The target is thiamine phosphate synthase from Alcaligenaceae, an enzyme of vitamin B1 synthesis; the sequence here may represent just one domain.

Target sequence: PAAWWREADGVHLRAADAAKLTARPELPAGALVGVSAHDNAQIIHARDLNADFAVLGPVLETPSHPGAPTLGWEGFVQGIHDAGIPVFALGGQSTQTVSQALRHGAHGIAGIRGVL

The binder is an antibody Fv, numbered sequentially along each chain.

Starting design: VH: DVQLQESGPSLVKPSQTLSLTCSVTGDSITRGYWSWIRKFPGNRLEYMGYVNASGRTFYNPSLKSRISITRDTSKNQYYLDLNSVTTEDTATYYCANGFGDYWGQGTLVTVSA VL: DIVLTQSPATLSVTPGNSVSLSCRASQSISESLHWYQQKSHESPRLLIKYASTLESGIPSRFRGRGRGTRFRLSINSVETEDFGMYFCQQSFSLPYTFGGGTKLEIK

Structure prediction before any mutation:
Amino acid sequence: PAAWWREADGVHLRAADAAKLTARPELPAGALVGVSAHDNAQIIHARDLNADFAVLGPVLETPSHPGAPTLGWEGFVQGIHDAGIPVFALGGQSTQTVSQALRHGAHGIAGIRGVL
Amino acid sequence: DVQLQESGPSLVKPSQTLSLTCSVTGDSITRGYWSWIRKFPGNRLEYMGYVNASGRTFYNPSLKSRISITRDTSKNQYYLDLNSVTTEDTATYYCANGFGDYWGQGTLVTVSA
Amino acid sequence: DIVLTQSPATLSVTPGNSVSLSCRASQSISESLHWYQQKSHESPRLLIKYASTLESGIPSRFRGRGRGTRFRLSINSVETEDFGMYFCQQSFSLPYTFGGGTKLEIK
Repeated sequence: PAAWWREADGVHLRAADAAKLTARPELPAGALVGVSAHDNAQIIHARDLNADFAVLGPVLETPSHPGAPTLGWEGFVQGIHDAGIPVFALGGQSTQTVSQALRHGAHGIAGIRGVL
Repeated sequence: DVQLQESGPSLVKPSQTLSLTCSVTGDSITRGYWSWIRKFPGNRLEYMGYVNASGRTFYNPSLKSRISITRDTSKNQYYLDLNSVTTEDTATYYCANGFGDYWGQGTLVTVSA
Repeated sequence: DIVLTQSPATLSVTPGNSVSLSCRASQSISESLHWYQQKSHESPRLLIKYASTLESGIPSRFRGRGRGTRFRLSINSVETEDFGMYFCQQSFSLPYTFGGGTKLEIK
């Protein structure tokens, strides 16, 4: 997700936008902050911004980006080391991968066009 | 501008504890995470660990339990303690913001009898 | 730990010529590779973040590229101020690790 939530009481930051911040953005009470991340350093930064969760990917290959490098599940596990916040797996996720995601330490899965 | 400056002894005897201070100006150590990195003779760099905004730490497993990173937010300083040093700990020690966005000037610490 | 192997160990060049430095990772690190310059008696200076993003204030003659396990730093028309050590570093997985460095020296 490159955009932030407008209808879901919060904001979702792309990795590049999160990198510009040194603190949690000021938002109405109860608003959530989510952060997209692609490696461990970005996950650690998300925690330091006091984000409520992060989305780490792409974990598996997707039809829309064939041949693009992915983390794989080993890379996902390495990426969430010392995360300290819930991290959702993104990229190639479906109802067939959710158990796999949970076994590798994900809090759940995420999708680009909705949760599968 | 963020500036980092290391201070501490330049000579430490084997088996003692190496203790260094990083003084930070231009930003608060309660934001982001703050690292120690060392460079050995022969140009090998090693990421030692960090302390983050909430005071949580990460330590490189290669240092086992010899390392401790602490901070004093009222002085805007953070610290490195490395226990039971040997001559193999001789290195230039750097403090740094994040994984290496900004670095201090470095301080050479020699471990020698 | 992810091992980064830099080559060559030393690169001699006449100012005005172009060079390319290599960094190879022991596993895919996607684009999580950063380049530093360190001149004698100075601290490391971040040149490029995430394979190809040039840091503010770094001359445009520096260019990074790569993905996965193979990365390169190019310097177009090397200037005398460019001589020194160059290190790569990965931020993909803790502990973050560095390459062994490439020394860029005058031919």

The site on the target spans helical residues from N40 to D48 and from G75 to G79, along with loop residues including T22, D39, P69 to L71, H81 and D82. All structures and outcomes below come from model predictions, and none from experiment. Each step begins from the current lead, initially the starting design.

## Step 1: CDR-H1, H2 and L2

Problem: Describe how the variant with heavy-chain R31G+N52Q+S54T and light-chain Y50L is predicted to bind, compared with the starting design.

Solution: It is predicted to bind far more weakly, with no reliable placement on the target. The original heavy-chain residues only graze target T22, R47 and D48, whereas light-chain Y50 hydrogen-bonds to target D39 and rests against D39 and Q42. Leucine cannot make that bond, which makes it the likeliest culprit, though it is not tested alone.

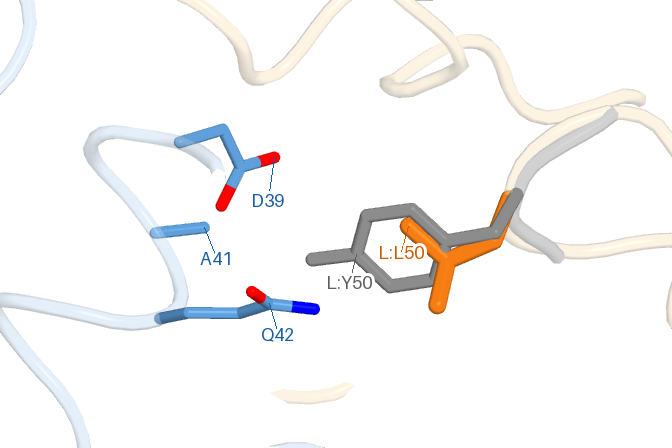
Light-chain Y50L overlaid on the earlier pose near target D39, A41 and Q42, with the old side chain gray, the new one orange and target residues blue. Throughout, dashed lines are the polar contacts of just the one model drawn; the description keeps to bonds found in a majority of the models.

## Step 2: CDR-H2

Problem: Is it true that heavy-chain R56H would leave binding unaffected?

Solution: No, binding is predicted to rise, and this variant becomes the current lead. The arginine forms a salt bridge with target D82 but also sits near the positive target R47. Histidine still packs against D82 and hydrogen-bonds to it. Being shorter and mostly uncharged, it probably relieves repulsion from R47 that outweighs the salt bridge.

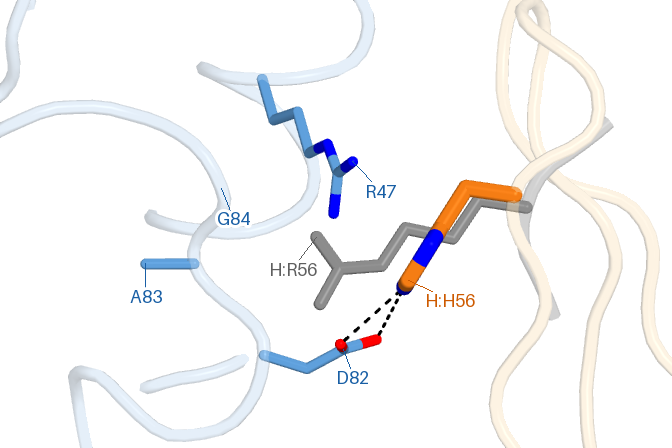
Heavy-chain R56H beside target R47 and D82.

## Step 3: CDR-L3

Problem: Choose one label for light-chain L94F: beneficial, detrimental or neutral.

Solution: Strongly detrimental in the prediction, which finds no dependable binding mode. Light-chain L94 nestles against target N40 and H81. Phenylalanine is also hydrophobic, so its larger, rigid ring is the likely difficulty.

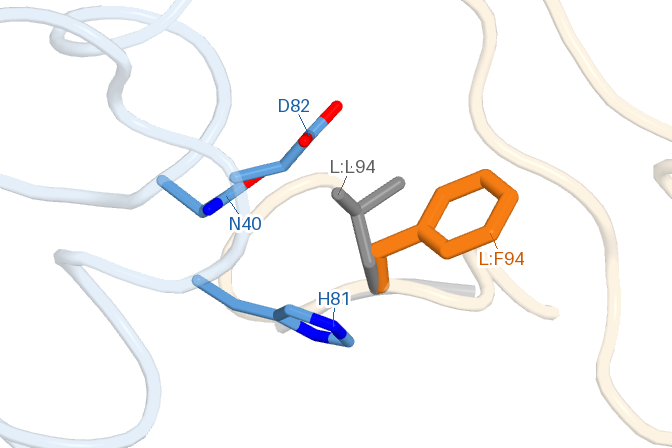
Light-chain L94F overlaid on the earlier pose near target N40, H81 and D82.

## Step 4: CDR-H1, L1 and L3

Problem: Would heavy-chain R31Y+Y33N with light-chain Q27S+F92Q be worth keeping for binding purposes?

Solution: No, predicted binding declines sharply and the complex becomes uncertain. In the current lead, heavy-chain R31 touches target T22, and heavy-chain Y33 covers target I44. Light-chain Q27 hydrogen-bonds to target Q78, while light-chain F92 lies over target L71, G75 and Q78. Trading aromatic rings for polar amides plausibly sacrifices hydrophobic packing, but the individual effects cannot be separated.

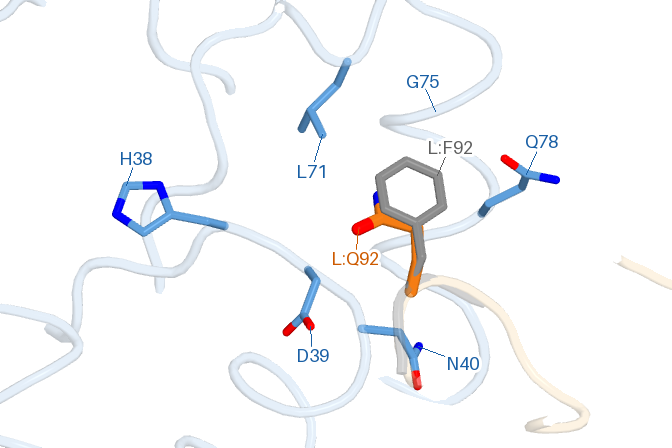
Light-chain F92Q overlaid on the earlier pose near target N40, L71, G75 and Q78.

## Step 5: CDR-H2 and L2

Problem: How is heavy-chain Y50M with light-chain Y50R expected to bind, relative to the current lead?

Solution: It is predicted to bind more weakly, and in a different orientation. Heavy-chain Y50 packs against target I44 and hydrogen-bonds to D82; the methionine instead meets target R103. The light-chain arginine abandons target D39 and Q42 for hydrogen bonds to T70 and a salt bridge with E74. These new contacts apparently fail to make up for the tyrosines' hold on the original site.

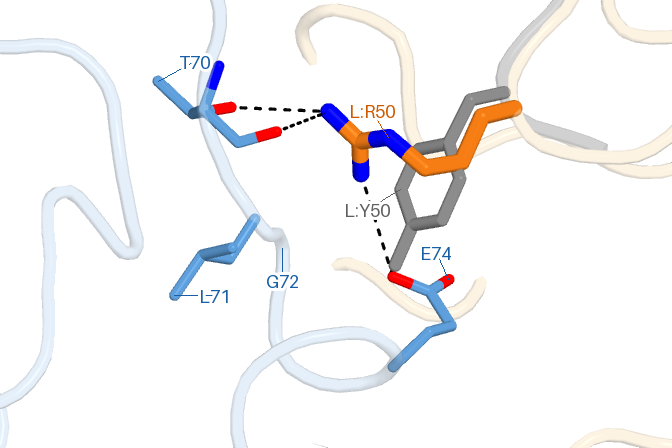
Light-chain Y50R near target T70, L71 and E74, with the old binder overlaid on the new pose.

## Step 6: CDR-L3

Problem: Is it true that light-chain L94R would make no difference to binding?

Solution: No, predicted binding drops steeply, leaving no trustworthy pose. Target D82 is nearby, but any attraction to it does not rescue the arginine. Together with L94F, this suggests that the space beside target N40 and H81 suits a compact nonpolar side chain.

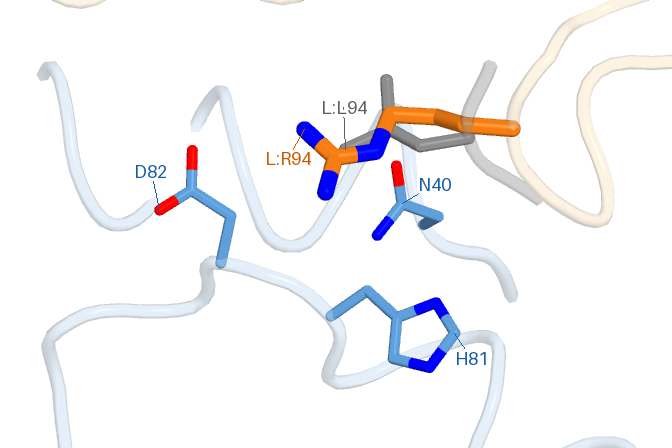
Light-chain L94R beside target N40, H81 and D82.

## Step 7: CDR-L3

Problem: Is light-chain Y96R beneficial, detrimental or neutral?

Solution: It is predicted to be strongly detrimental, with no settled placement. Light-chain Y96 hydrogen-bonds to target N40 and presses against N40 and A41. Arginine can donate hydrogen bonds too, but it probably fits poorly as a flexible, charged group against this uncharged patch.

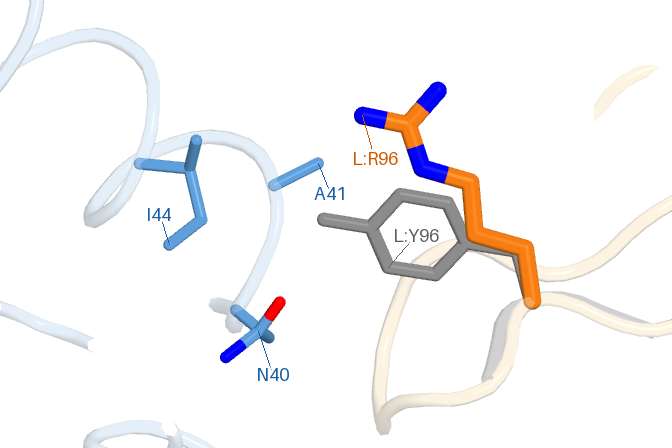
Light-chain Y96R overlaid on the earlier pose near target N40, A41 and I44.

## Step 8: CDR-L2

Problem: If light-chain Y50Q were adopted, would it be worth keeping?

Solution: No, computed binding falls greatly and the pose is unresolved. Glutamine could in principle hydrogen-bond to target D39, but it lacks tyrosine's reach and its flat face against D39 and Q42. Leucine in step 1 offers only a nonpolar surface and glutamine a polar tip, so the position may need ring and hydroxyl together.

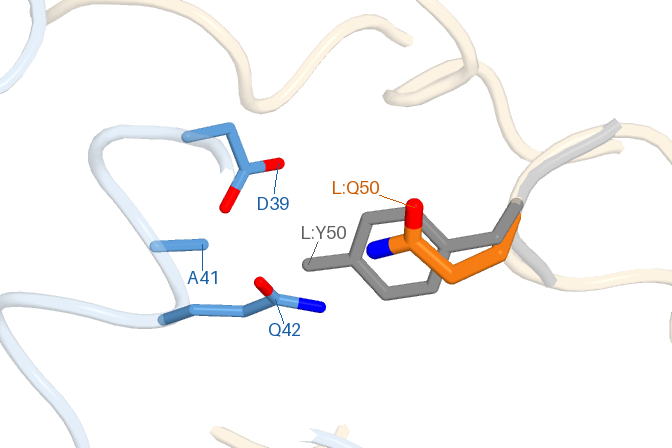
Light-chain Y50Q overlaid on the earlier pose near target D39, A41 and Q42.

## Step 9: CDR-H3

Problem: Describe the predicted binding of heavy-chain F99Y compared with the current lead.

Solution: It is predicted to bind much more weakly, and no convincing complex emerges. Heavy-chain F99 sits against the small, nonpolar target A41. Tyrosine adds only a hydroxyl, so the inference is that this group lacks either room or a polar partner.

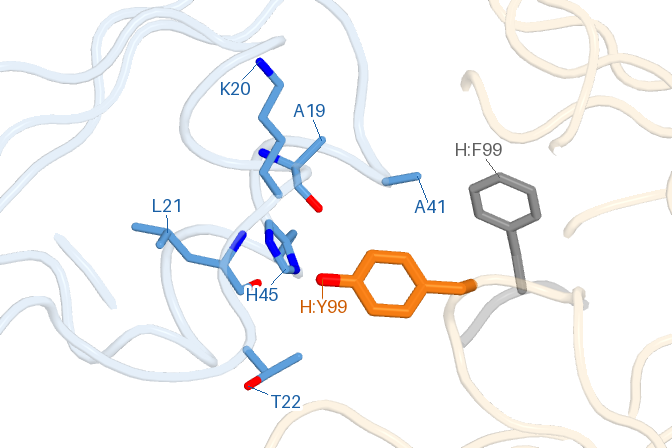
Heavy-chain F99Y overlaid on the earlier pose near target T22, A41 and H45.

## Step 10: CDR-H1, H2, L2 and L3

Problem: Would binding be unaffected by heavy-chain Y33Q+Y50K with light-chain Y50I+S91A?

Solution: No, it is predicted to drop heavily, with no reliable docking. The heavy-chain replacements take the aromatic cover off target I44 and remove the hydroxyl that bonds to D82. Light-chain Y50 and S91 both hydrogen-bond to target D39, which isoleucine and alanine side chains cannot do. Any of these losses could contribute.

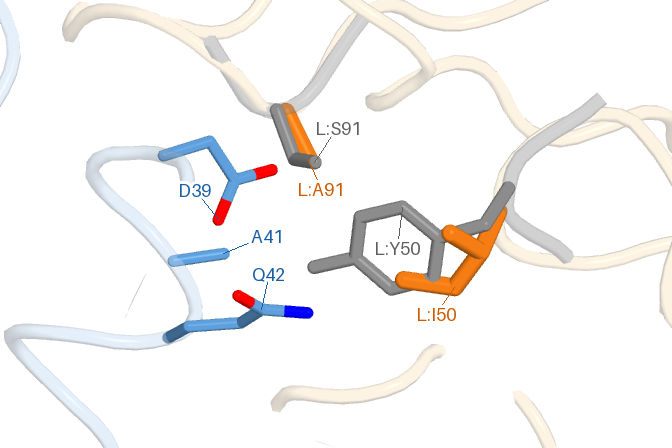
Light-chain Y50I+S91A overlaid on the earlier pose near target D39, A41 and Q42.

## Step 11: CDR-H1, H2 and L3

Problem: Label heavy-chain R31S+Y33F+H56R with light-chain F92L as beneficial, detrimental or neutral.

Solution: Detrimental, according to the prediction. Much survives: heavy-chain S31 hydrogen-bonds to the backbone of target T22, heavy-chain F33 still covers I44, and light-chain L92 keeps the backbone bond to N40. Light-chain S28 also gains a bond to the target T70 backbone.

However, L92 touches target D39 and L71 without reaching G75 or Q78, and heavy-chain N52 loses a hydrogen bond to target D48. Heavy-chain R56 regains its salt bridge but again crowds target R47, which step 2 suggests is part of the cost.

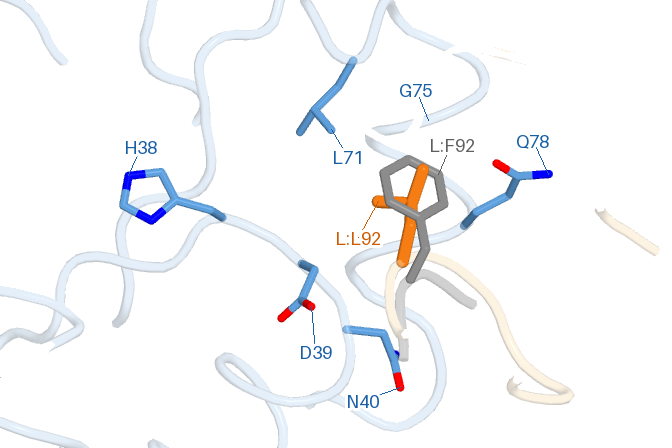
Light-chain F92L among target D39, N40, L71, G75 and Q78.

## Step 12: CDR-H2 and L3

Problem: Is heavy-chain Y50T with light-chain S91R worth adopting for binding?

Solution: No, predicted binding declines severely and the pose is in doubt. Threonine is probably too short to span target I44 and D82 as the tyrosine does. Light-chain S91 lies close enough to bond with both the target D39 side chain and the A41 backbone, so arginine may not fit, despite its complementary charge.

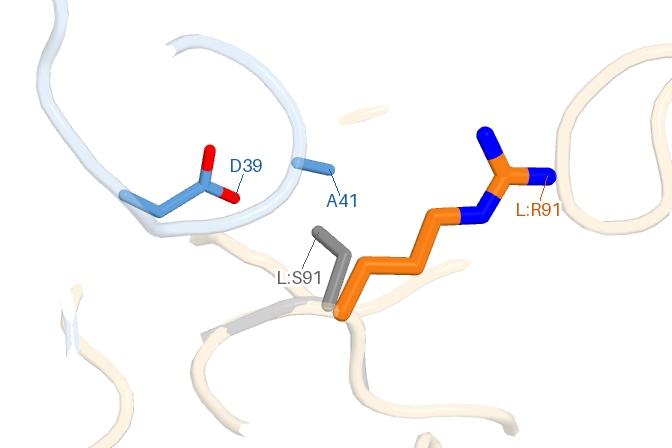
Light-chain S91R overlaid on the earlier pose near target D39 and A41.

## Step 13: CDR-H1, H2, L2 and L3

Problem: How does heavy-chain Y33S+Y50E with light-chain Y50I+F92Y compare with the current lead in binding?

Solution: It is predicted to bind far more weakly, without a credible pose. The tyrosines facing target I44 and D39 disappear, and the heavy-chain glutamate would bring negative charge toward target D82. With so much else changed, little can be concluded about adding a hydroxyl to light-chain F92 near target L71 and G75.

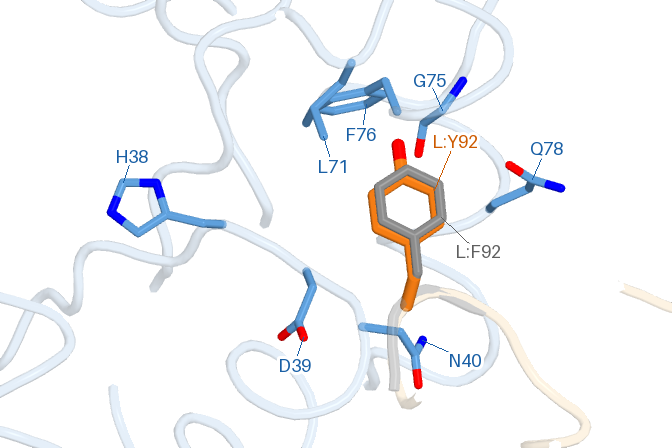
Light-chain F92Y overlaid on the earlier pose near target L71, G75 and Q78.

## Step 14: CDR-H1 and L3

Problem: Is it true that heavy-chain G32L with light-chain Y96F would leave binding unaffected?

Solution: No, binding is predicted to rise greatly, and the pair joins heavy-chain R56H in the current lead. The glycine only brushes target D48, whereas leucine fills space against T22, H45, D48 and L49, although heavy-chain R31 slips off T22. Light-chain F96 gives up the hydrogen bond to target N40 but keeps its ring on A41.

Nearby, light-chain L94 gains a backbone bond to target N40 and contact with I44, and light-chain S93 bonds to the Q78 backbone. Added packing and a better-seated CDR-L3 are both plausible causes, and neither replacement is tested alone.

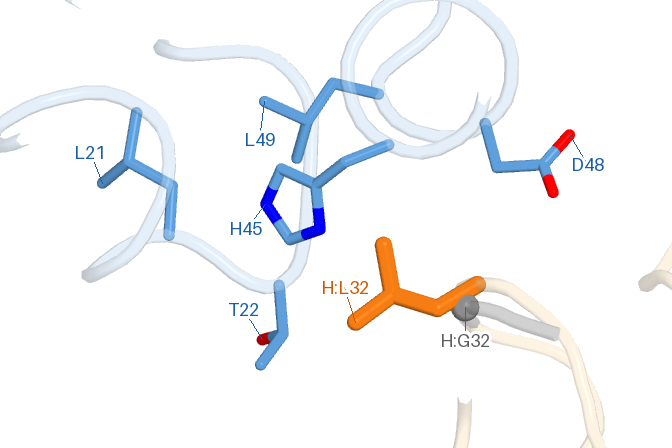
Heavy-chain G32L among target T22, H45, D48 and L49.

## Step 15: CDR-H1, H2, H3 and L1

Problem: Choose a label for heavy-chain R31S+F58W+G98P with light-chain S30N: beneficial, detrimental or neutral.

Solution: Beneficial in the prediction, so all are carried into the current lead. Light-chain S30 has no lasting target contact, but the longer asparagine reaches target P69 and hydrogen-bonds to the T70 backbone. Heavy-chain W58 lies against target D82 as phenylalanine does, and heavy-chain position 31 still only skims T22.

Heavy-chain P98 makes no consistent contact, though it might stiffen its loop. Heavy-chain Y33 adds packing against target D48 and light-chain F96 against N40, while heavy-chain L32 loses H45. The credit belongs to the set as a whole.

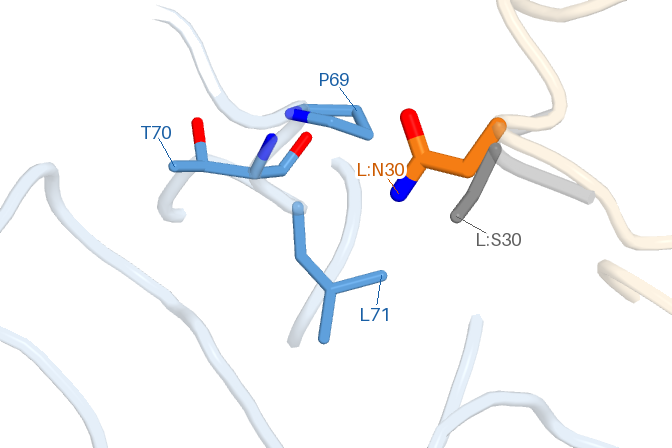
Light-chain S30N beside target P69, T70 and L71.

## Step 16: CDR-H2

Problem: Would heavy-chain W58Y be worth keeping for binding purposes?

Solution: Not especially; predicted binding barely changes, so the current lead retains tryptophan. Either ring rests against target D82, suggesting that an aromatic face is enough. Light-chain L94 gains a backbone bond to target H81, while light-chain F96 loses contact with N40.

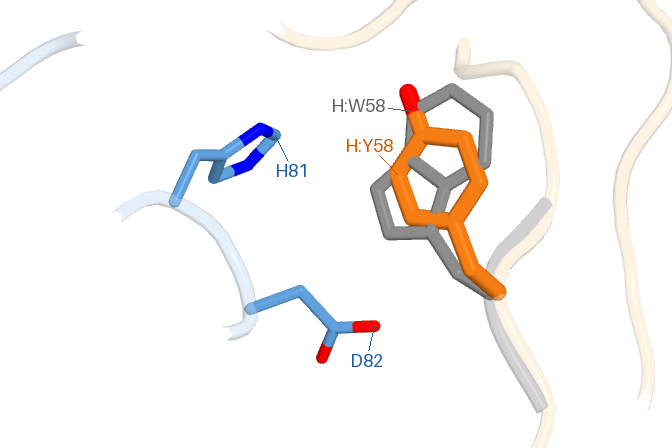
Heavy-chain W58Y beside target H81 and D82.

## Step 17: CDR-H3 and L3

Problem: Describe how heavy-chain F99Y with light-chain F92P+S93D+L94R is expected to bind, compared with the current lead.

Solution: It is predicted to bind far more weakly, with no dependable placement. F99Y and L94R are each damaging alone in an earlier lead. In addition, proline removes the ring over target L71 and may distort the backbone that bonds to N40. Aspartate replaces a small serine that bonds to target Q78 and H81, bringing negative charge toward D82.

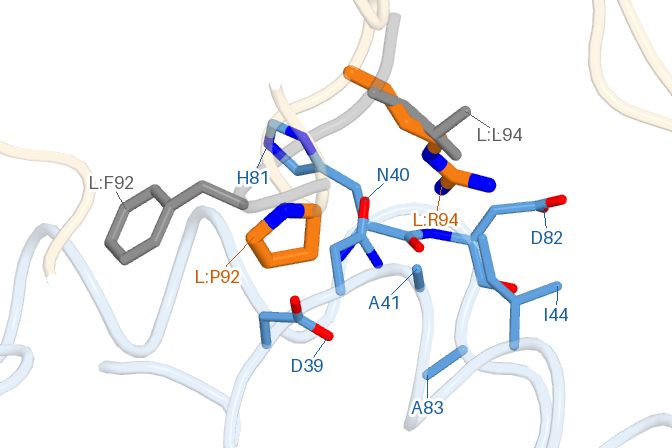
Light-chain F92P+L94R overlaid on the earlier pose near target N40, I44, H81 and D82.

## Step 18: CDR-L1 and L3

Problem: Is it true that binding would be indifferent to light-chain N30G+F96L?

Solution: No, predicted binding drops sharply and no firm pose remains. Glycine cannot reproduce the asparagine's contacts with target P69 and T70, and leucine offers less flat surface to N40, A41 and I44. Earlier leads dock without steady contact from light-chain position 30, so losing the ring is the more likely cause, though it is not isolated.

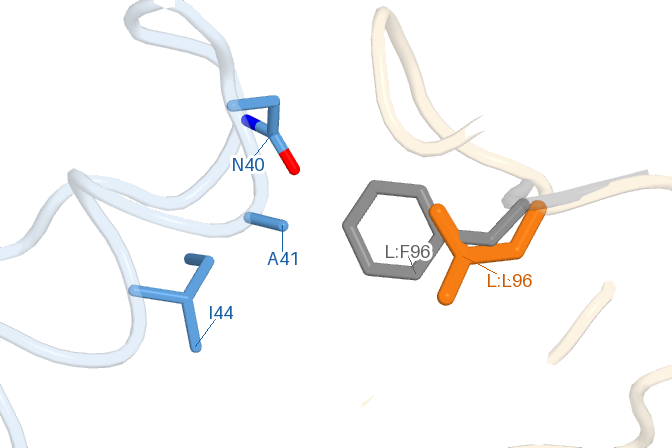
Light-chain F96L beside target N40, A41 and I44.

## The resulting design

The best design is the lead from step 15, carrying heavy-chain R31S+G32L+R56H+F58W+G98P and light-chain S30N+Y96F. It is predicted to bind far better than the starting design, with a confidently modelled interface.

Final sequence: VH: DVQLQESGPSLVKPSQTLSLTCSVTGDSITSLYWSWIRKFPGNRLEYMGYVNASGHTWYNPSLKSRISITRDTSKNQYYLDLNSVTTEDTATYYCANPFGDYWGQGTLVTVSA VL: DIVLTQSPATLSVTPGNSVSLSCRASQSINESLHWYQQKSHESPRLLIKYASTLESGIPSRFRGRGRGTRFRLSINSVETEDFGMYFCQQSFSLPFTFGGGTKLEIK

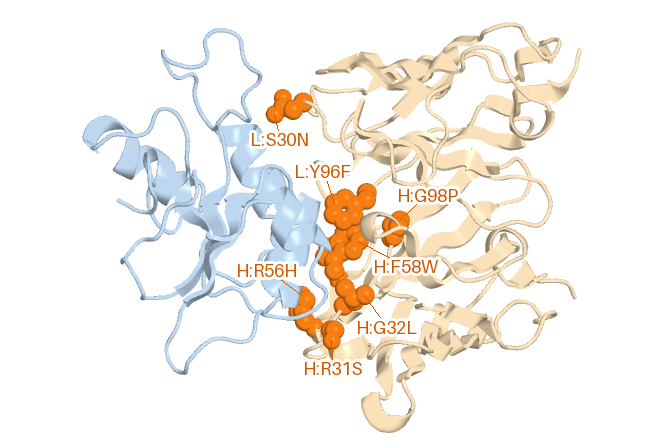
The final complex, with the target pale blue, the binder pale orange and side chains that differ from the start as orange spheres.

## What this target wants

The predictions favor a close fit around target D39, N40 and A41. Light-chain Y50, S32 and S91 supply hydroxyls to D39, while the CDR-L3 backbone bonds to N40 and A41. Over A41, the preferred side chains are phenylalanines at heavy-chain 99 and light-chain 96, with a compact leucine at light-chain 94 against N40, I44 and H81.

Around this core, the favored design covers target I44 with heavy-chain Y33 and Y50, and target L71 and G75 with light-chain F92, although these positions are only varied in groups. Target D82 suits uncharged hydrogen-bonding partners, heavy-chain Y50 and H56, with tryptophan or tyrosine at heavy-chain 58. At the edges, heavy-chain L32 near target T22 and light-chain N30 near P69 and T70 add contacts as parts of favorable combinations.

The predictions argue against arginine at heavy-chain 56 beside target R47 or at light-chain 94 and 96, a bulky ring at light-chain 94, a hydroxyl on heavy-chain F99, and loss of the light-chain Y50 ring. Despite the site's acidic residues, they favor fitted rings and neutral hydrogen bonds over added positive charge.